This target poses a mixed chemical problem: its binding site sets positively charged arginines and a lysine beside greasy and aromatic side chains, with a few small polar groups between them. A binder has to answer the charge and cover the greasy parts at the same time, using neighboring positions on its helices. Which side chains do that best?

The target is a transcriptional regulator of the HxlR family from Sulfobacillus, possibly one domain of it. Proteins of this family typically bind DNA. The binder is a 63-residue minibinder. Structures and outcomes alike are computed, not measured: each effect comes from comparing how a structure prediction model scores the interfaces.

Target sequence: MESWRDVTCPIQRTAMLFADVYIIMILRDLATGQKRFTELQQAGINPRILSQRLKMLTREGVISRTRFVEKPPRVEYALTPKGLALMPILDALKTFGEKYLPLDDNASSSSSS

Starting binder sequence: MSEEDDREVTDEDLELLERLAARRRERGEMTREEADRPKDEAYDADMRGDPRAFRAVLRRLAR

Predicted starting complex, target first:
Amino acid sequence: MESWRDVTCPIQRTAMLFADVYIIMILRDLATGQKRFTELQQAGINPRILSQRLKMLTREGVISRTRFVEKPPRVEYALTPKGLALMPILDALKTFGEKYLPLDDNASSSSSS
Amino acid sequence: MSEEDDREVTDEDLELLERLAARRRERGEMTREEADRPKDEAYDADMRGDPRAFRAVLRRLAR
């Protein structure tokens, strides 16, 4: 189910763009600047999955590829204006995680009865 | 004219790319940054649907 085009609910259409955590990780990393494929790969995403997700994000106009005129050419990925519009959603995810999904520093909560 | 070079890139081809780049690093023939350049080139070729360019990178890494 890759097509949001037949879905009438706009929240659902947006959620289909965020189908998995790998999309969120790619967008998070691109928020700090344009990146090469191998730089995005450093997050530990399997390159087959990374390639598939970058293809989808490009097709949906969320990211773009820039070929720098160099010898040899260098290619980097960047957020488009559409991709930048997703950043408030990532900010909301971060805020929720910080408030409601905190790291367990020493398991002291698990030791109480 | 090589028809094999025109076949679409498969998951197995992507795995081979990774293995060839890693092999060169393990043998001390390339640094990580040196191996990243051909990998970036190959993944761009796959992204734009150019299997000939992709396989040219594979051949360079296999030498």

In the starting model, binder helix 3 carries most of the interface. Its D40 pairs with target R36, D44 with target R65 and R67, and D46 with target K55, while M47 covers target L54 and Y77. Helix 2 adds D11, L14 and E18, near target R48, P47 and Q41. This is the first running best.

## Design 1: E18F + D36N + Y43F

What happens when three positions become less charged or less polar together? In the running best, binder E18 hydrogen-bonds to target Q41 and touches P47, D36 rests against T38, and Y43 sits on F37 and P47.

Result: Predicted binding is reduced, so none of the three changes is kept. F18 now touches F37, Q41 and P47, N36 stays on T38, and F43 reaches F37, S51, L54 and Y77. Elsewhere, L14 loses R48, D46 loses its hydrogen bond to S51, and M47 loses L54. The new greasy contacts may not repay those losses, but the three changes cannot be separated here.

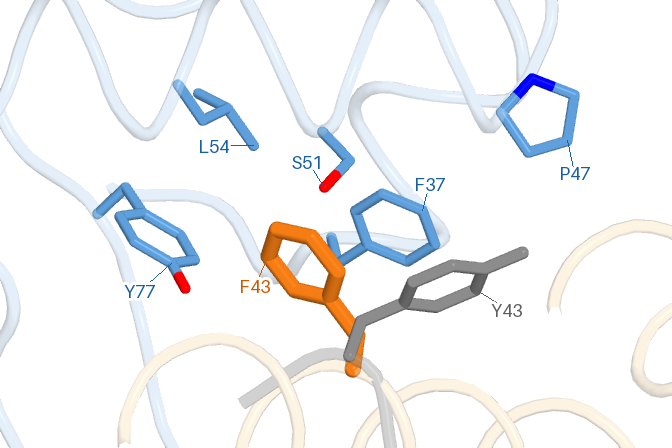
Close-up of Y43F, with the old side chain in gray, the new one in orange and target residues F37, P47, S51, L54 and Y77 in blue. Each close-up shows one of several predicted models, with close polar atoms joined by dashes; the text follows the consensus of the predictions, so the two can differ.

## Design 2: R48F

Binder R48 lies close to target R67, and both are positively charged. Does a neutral aromatic ring suit the spot better?

Result: The design scores below the running best, and R48 stays. F48 does gain contacts, with target R65 and V75. Removing an apparent clash of charges would be expected to help, so the contacts do not explain this result.

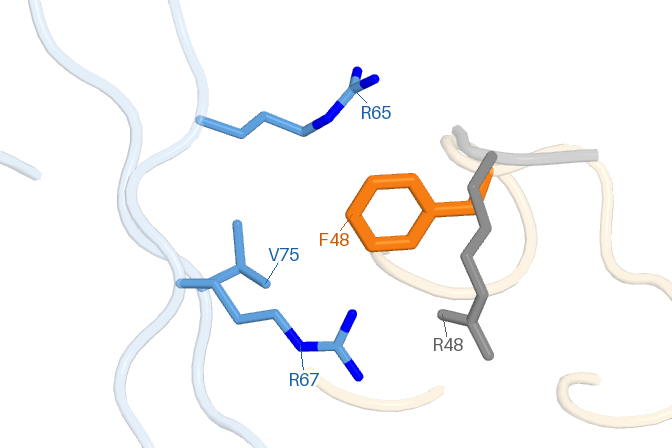
Close-up of R48F beside target residues R65, R67 and V75.

## Design 3: D36I

Binder D36, on helix 3, rests against target T38. Can a greasy, branched side chain take its place?

Result: The change is computed to be strongly unfavorable, and D36 remains. The model no longer places the binder with any confidence, so no new contacts can be read. One plausible reason is that isoleucine gives up both charge and polarity beside a polar threonine.

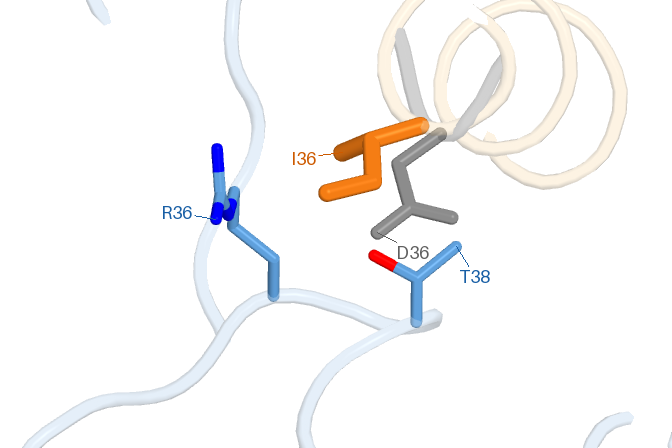
Close-up of D36I with target residues R36 and T38.

## Design 4: Y43F

Binder Y43 touches target F37 and P47. What does its hydroxyl group contribute, if phenylalanine is tried here alone?

Result: Predicted binding is essentially unchanged, and the running best keeps Y43. F43 holds F37 and P47 and also touches T38 and Q41, while M47 gains S51. The aromatic ring is still there, which probably accounts for the small effect.

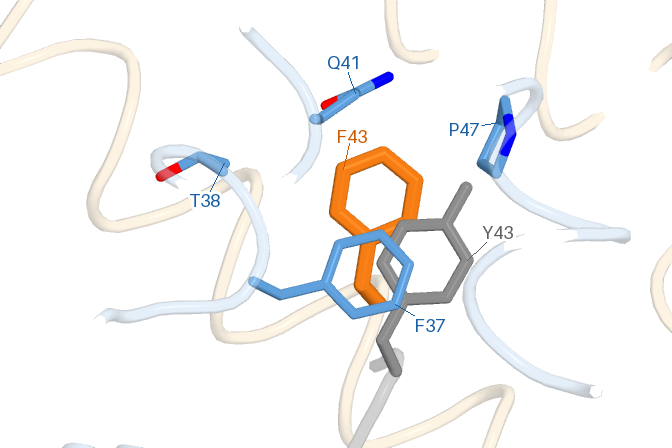
Close-up of Y43F with target residues F37, T38, Q41 and P47.

## Design 5: R32M + K39R + D44G

How much do three helix 3 positions matter when they change together? Binder R32 has only a marginal contact with target Q42. K39 touches T38 and hydrogen-bonds to Q41. D44 forms salt bridges with R65 and R67 and also touches V75.

Result: This design scores far below the running best, and all three changes are dropped. The predicted placement is too uncertain to give new contacts. Glycine has no side chain with which to answer the two arginines, which may be part of the cause, though nothing here isolates D44G from the other two.

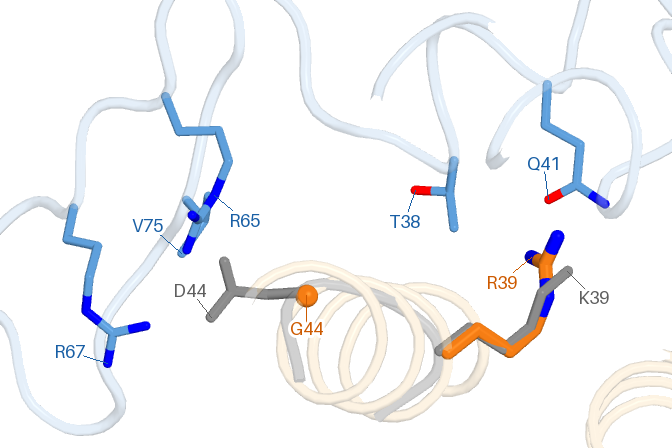
Close-up of D44G and K39R, laid onto the earlier design's pose, with target residues T38, Q41, R65, R67 and V75.

## Design 6: Y43H

Can a smaller, more polar ring stand in for binder Y43, which covers target F37 and P47?

Result: No real difference is predicted, and Y43 stays in the running best. H43 keeps F37 but loses P47. Histidine is also aromatic, so a flat ring against F37 may be enough to hold this position.

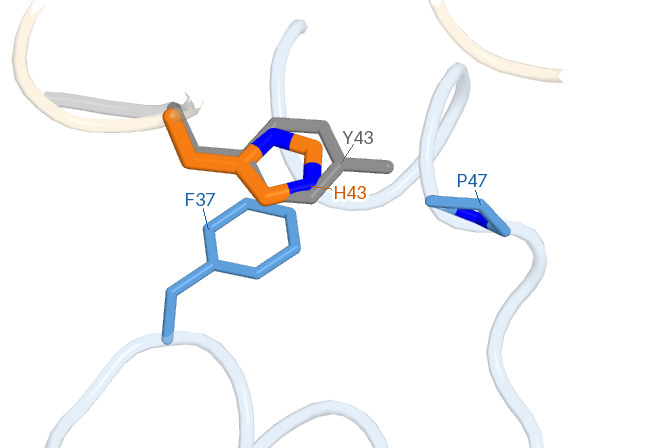
Close-up of Y43H with target residues F37 and P47.

## Design 7: E18D + D44P + R48Y

What if one acid is shortened, another becomes proline, and the arginine near target R67 becomes tyrosine? Binder E18 hydrogen-bonds to Q41 and touches P47, D44 bridges to R65 and R67 and touches V75, and R48 sits near R67 with the same charge.

Result: Predicted binding is greatly reduced, and none of the changes is carried forward. The model offers no reliable placement to read. Proline tends to disrupt a helix and also removes the acid facing two arginines, so D44P is a reasonable suspect, but the group does not prove it.

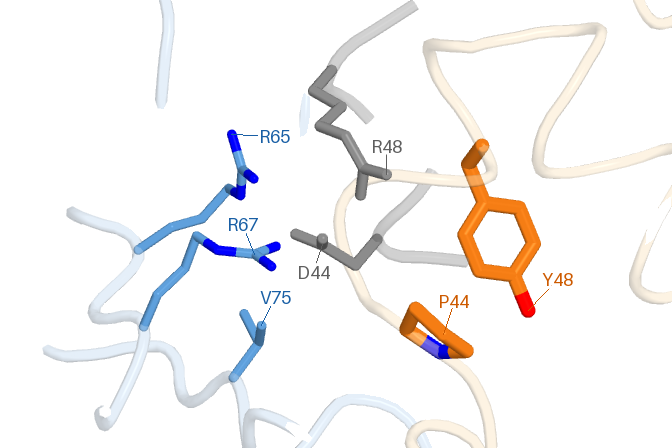
Close-up of R48Y and D44P, laid onto the earlier design's pose, with target residues R65, R67 and V75.

## Design 8: M47F

Binder M47 lies over target L54, K55, R65 and Y77. Does a rigid aromatic ring do this job differently from a flexible chain?

Result: Predicted binding is improved, and F47 joins the running best. F47 touches K55, T58 and R65, no longer meeting L54 or Y77. An aromatic face can sit well against positively charged side chains, which may outweigh the contacts given up.

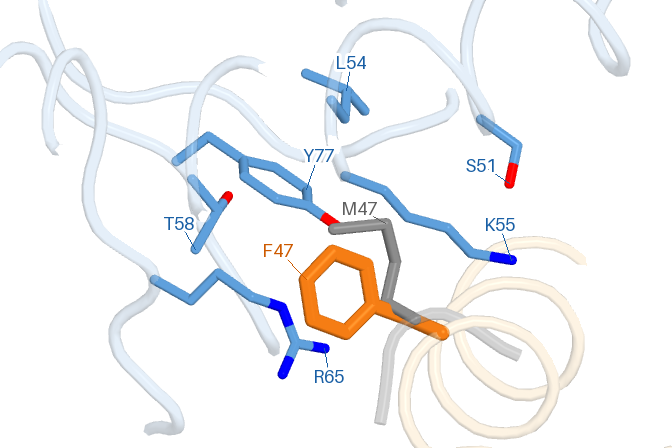
Close-up of M47F with target residues S51, L54, K55, T58, R65 and Y77.

## Design 9: L14I

On helix 2, binder L14 rests against target R48. Does it matter if the same amount of greasy side chain is branched differently?

Result: The design scores above the running best, so I14 is carried forward alongside F47. I14 touches P47 rather than R48. A greasy side chain against proline is a sensible match, though a swap this subtle is not fully explained by one exchanged contact.

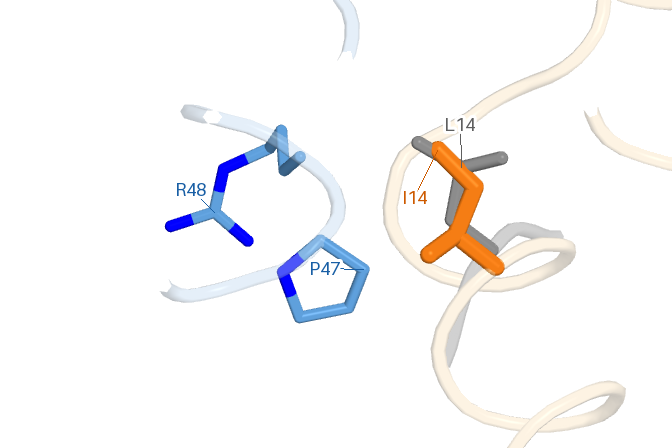
Close-up of L14I with target residues P47 and R48.

## Design 10: Y43L

Binder Y43 still covers target F37 and P47. Will a greasy side chain without a ring serve as well?

Result: The change is computed to be strongly unfavorable, and Y43 remains. L43 keeps a contact with F37 but loses P47. The histidine design lost P47 too, at no clear cost, so the missing aromatic ring is the likelier reason.

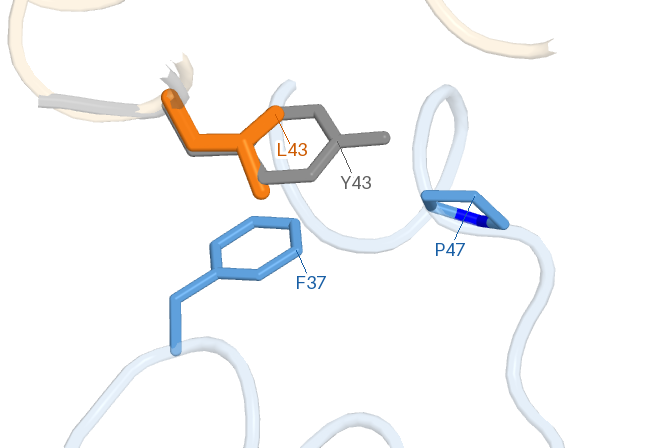
Close-up of Y43L with target residues F37 and P47.

## Design 11: D40G + D46E + R48F

What happens when a contact-rich acid is stripped away, a second is lengthened, and the arginine becomes phenylalanine? Binder D40 forms a salt bridge with target R36 and hydrogen-bonds to T38 and to the backbone of F37 and T38. D46 hydrogen-bonds to S51 and bridges to K55. R48 touches R67 despite their like charges.

Result: The design falls far below the running best, and all three changes are left behind. No dependable placement is predicted. D40G erases a charged side chain with many polar contacts, so it may contribute heavily, but the three effects remain tangled.

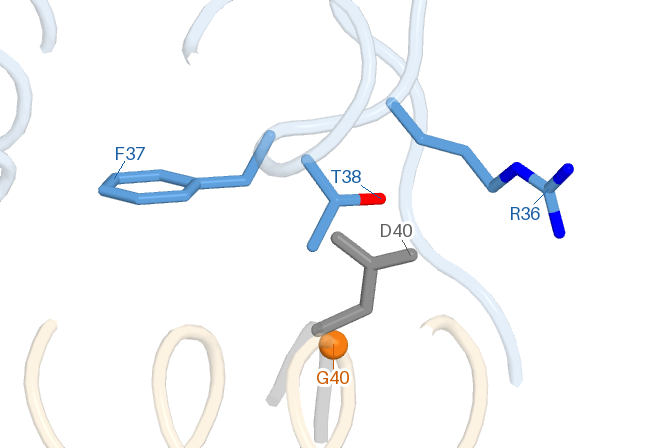
Close-up of D40G with target residues R36, F37 and T38.

## Design 12: E18A

Binder E18 hydrogen-bonds to target Q41 and touches P47. How much rests on that side chain, now changed alone?

Result: Predicted binding drops sharply, and E18 stays. A18 makes no steady contact with the target. K39 also loses its hydrogen bond to Q41, and D46 its salt bridge with K55. Alanine is too short and too nonpolar to replace the glutamate's polar contact, which probably explains much of the loss.

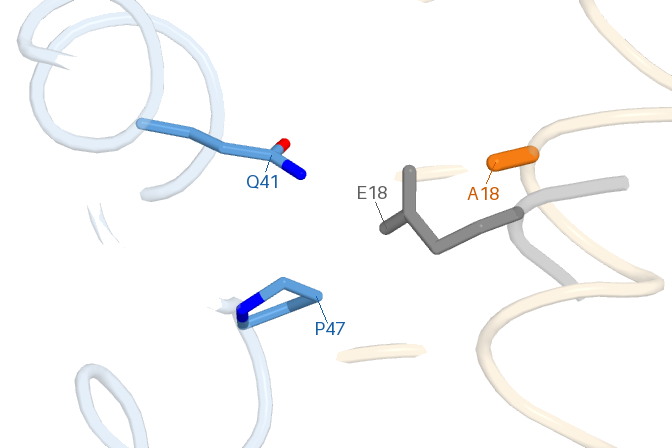
Close-up of E18A with target residues Q41 and P47.

## Design 13: T10S + R24K + D46L

Can a greasy side chain replace an acid that already has partners? Binder D46 hydrogen-bonds to target S51 and bridges to K55. The other two positions, T10 and R24, have no steady contact with the target.

Result: Predicted binding is improved, and all three changes enter the running best. L46 touches S51, giving up the salt bridge. S10 comes only marginally near R48, and K24 touches nothing steadily. Elsewhere, the backbone of V9 hydrogen-bonds to R48 and F47 gains L54, while E18 loses P47 and R48 comes near R65, a like charge. Leucine may favor the greasy side of this region, but the gain belongs to the group.

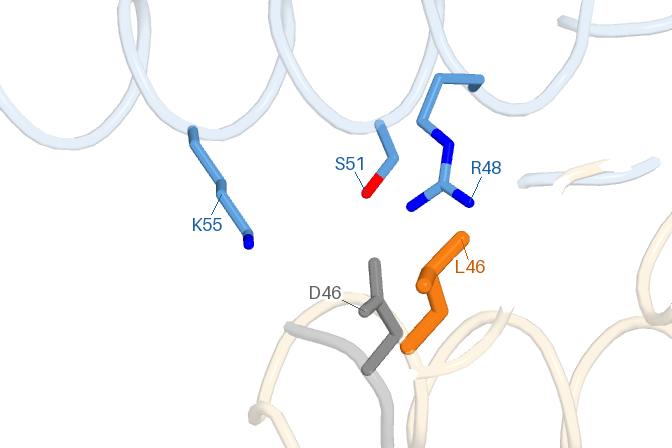
Close-up of D46L with target residues R48, S51 and K55.

## Design 14: E41I

Binder E41 touches target P72, in a loop. Does a greasy side chain make more of that proline?

Result: The score barely moves, and the running best keeps E41. I41 touches P72 just as before, and E18 regains P47. With the main contact preserved, a small effect is unsurprising.

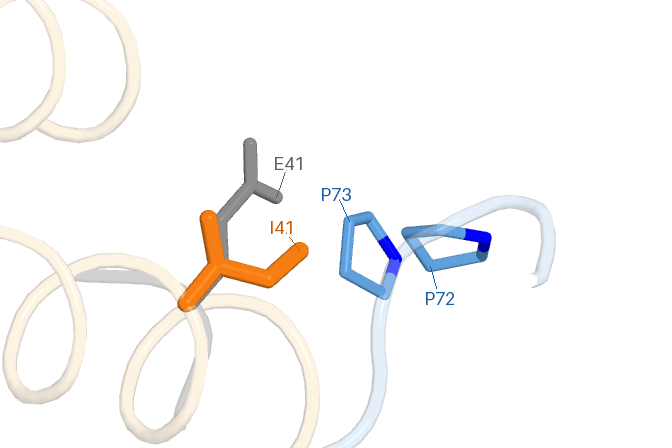
Close-up of E41I with target residues P72 and P73.

## Design 15: F47E

Binder F47 now covers target L54, K55 and R65. With two positive charges nearby, would an acid do better?

Result: The design scores below the running best, and F47 remains. E47 touches K55, forms a salt bridge with R65 and hydrogen-bonds to Y77, but loses L54. L46 also loses S51, and R48 is no longer close to R65. The new polar contacts apparently do not make up for the lost greasy, aromatic surface.

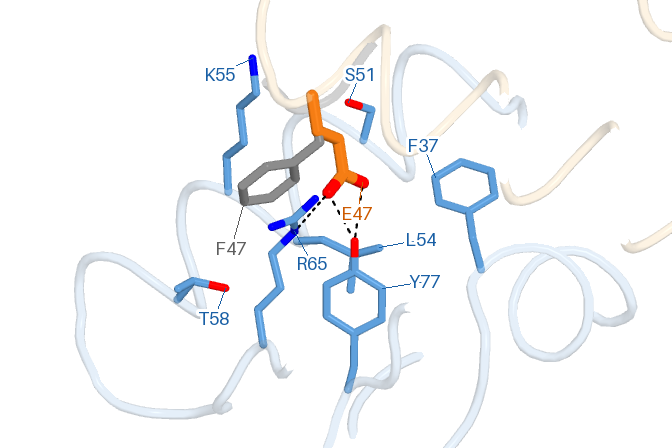
Close-up of F47E with target residues F37, S51, L54, K55, T58, R65 and Y77.

## Design 16: Y43Q

Binder Y43 touches target F37 and P47. Can a polar side chain with no ring hold the same place?

Result: Predicted binding is reduced, so Y43 is retained. Q43 keeps F37 but not P47. E18 regains P47, while L46 loses S51 and F47 loses L54. As with leucine, the absence of an aromatic ring is the likely weakness.

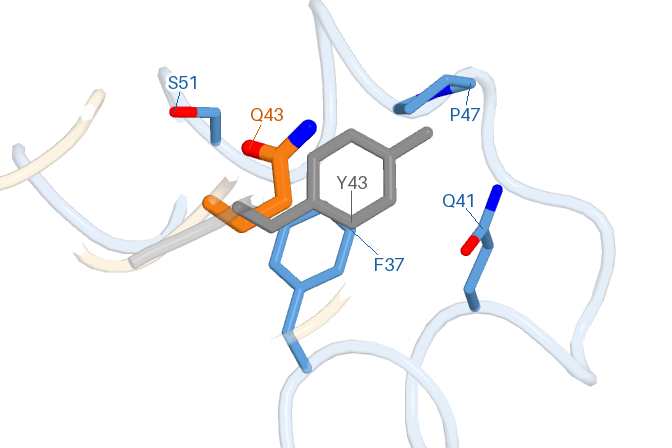
Close-up of Y43Q with target residues F37, Q41, P47 and S51.

## The overall best

Which design finishes ahead? It is the one carrying M47F + L14I + T10S + R24K + D46L, and it scores far above the starting design. Its interface is predicted with confidence, though whether it really binds is unknown.

Final binder sequence: MSEEDDREVSDEDIELLERLAARKRERGEMTREEADRPKDEAYDALFRGDPRAFRAVLRRLAR

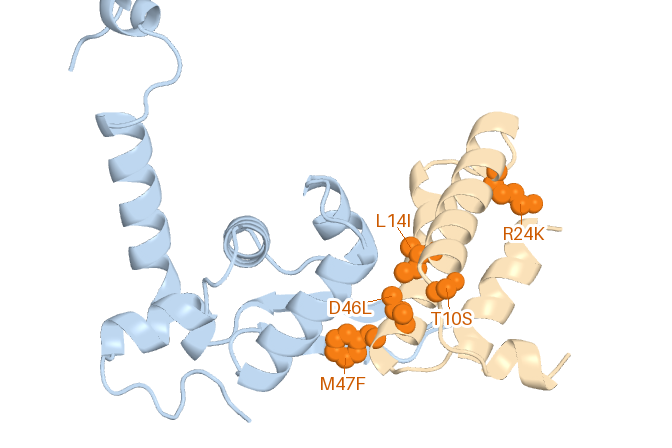
The whole final complex, with the target in pale blue, the binder in pale orange and the side chains that differ from the start shown as orange spheres.

## What does this target want from a binder?

The predictions favor an aromatic side chain at binder position 43, against target F37 and P47. Tyrosine, phenylalanine and histidine score about alike there as single changes, while glutamine is worse and leucine much worse. Position 47 favors phenylalanine, which scores above both methionine and glutamate, so a salt bridge alone is not enough at that spot.

Acids matter along the edge of the site. E18 is best kept for its contact with Q41, since alanine alone is very costly. D36 is also best kept, since isoleucine alone is very costly. D40 facing R36, and D44 facing R65 and R67, look valuable, but they were replaced only within groups, so their separate worth is unproven.

Position 14 favors isoleucine over leucine. Leucine at 46 looks promising, though it was tested only alongside T10S and R24K. Position 41 tolerates either glutamate or isoleucine. R48 is best left alone: phenylalanine scores worse there, even though the arginine sits near like charges, a reminder that a contact that looks poor is not always safe to remove.

What should a designer avoid? The predictions warn against losing the ring at 43, trading the phenylalanine at 47 for charge, and removing the acids at 18 and 36.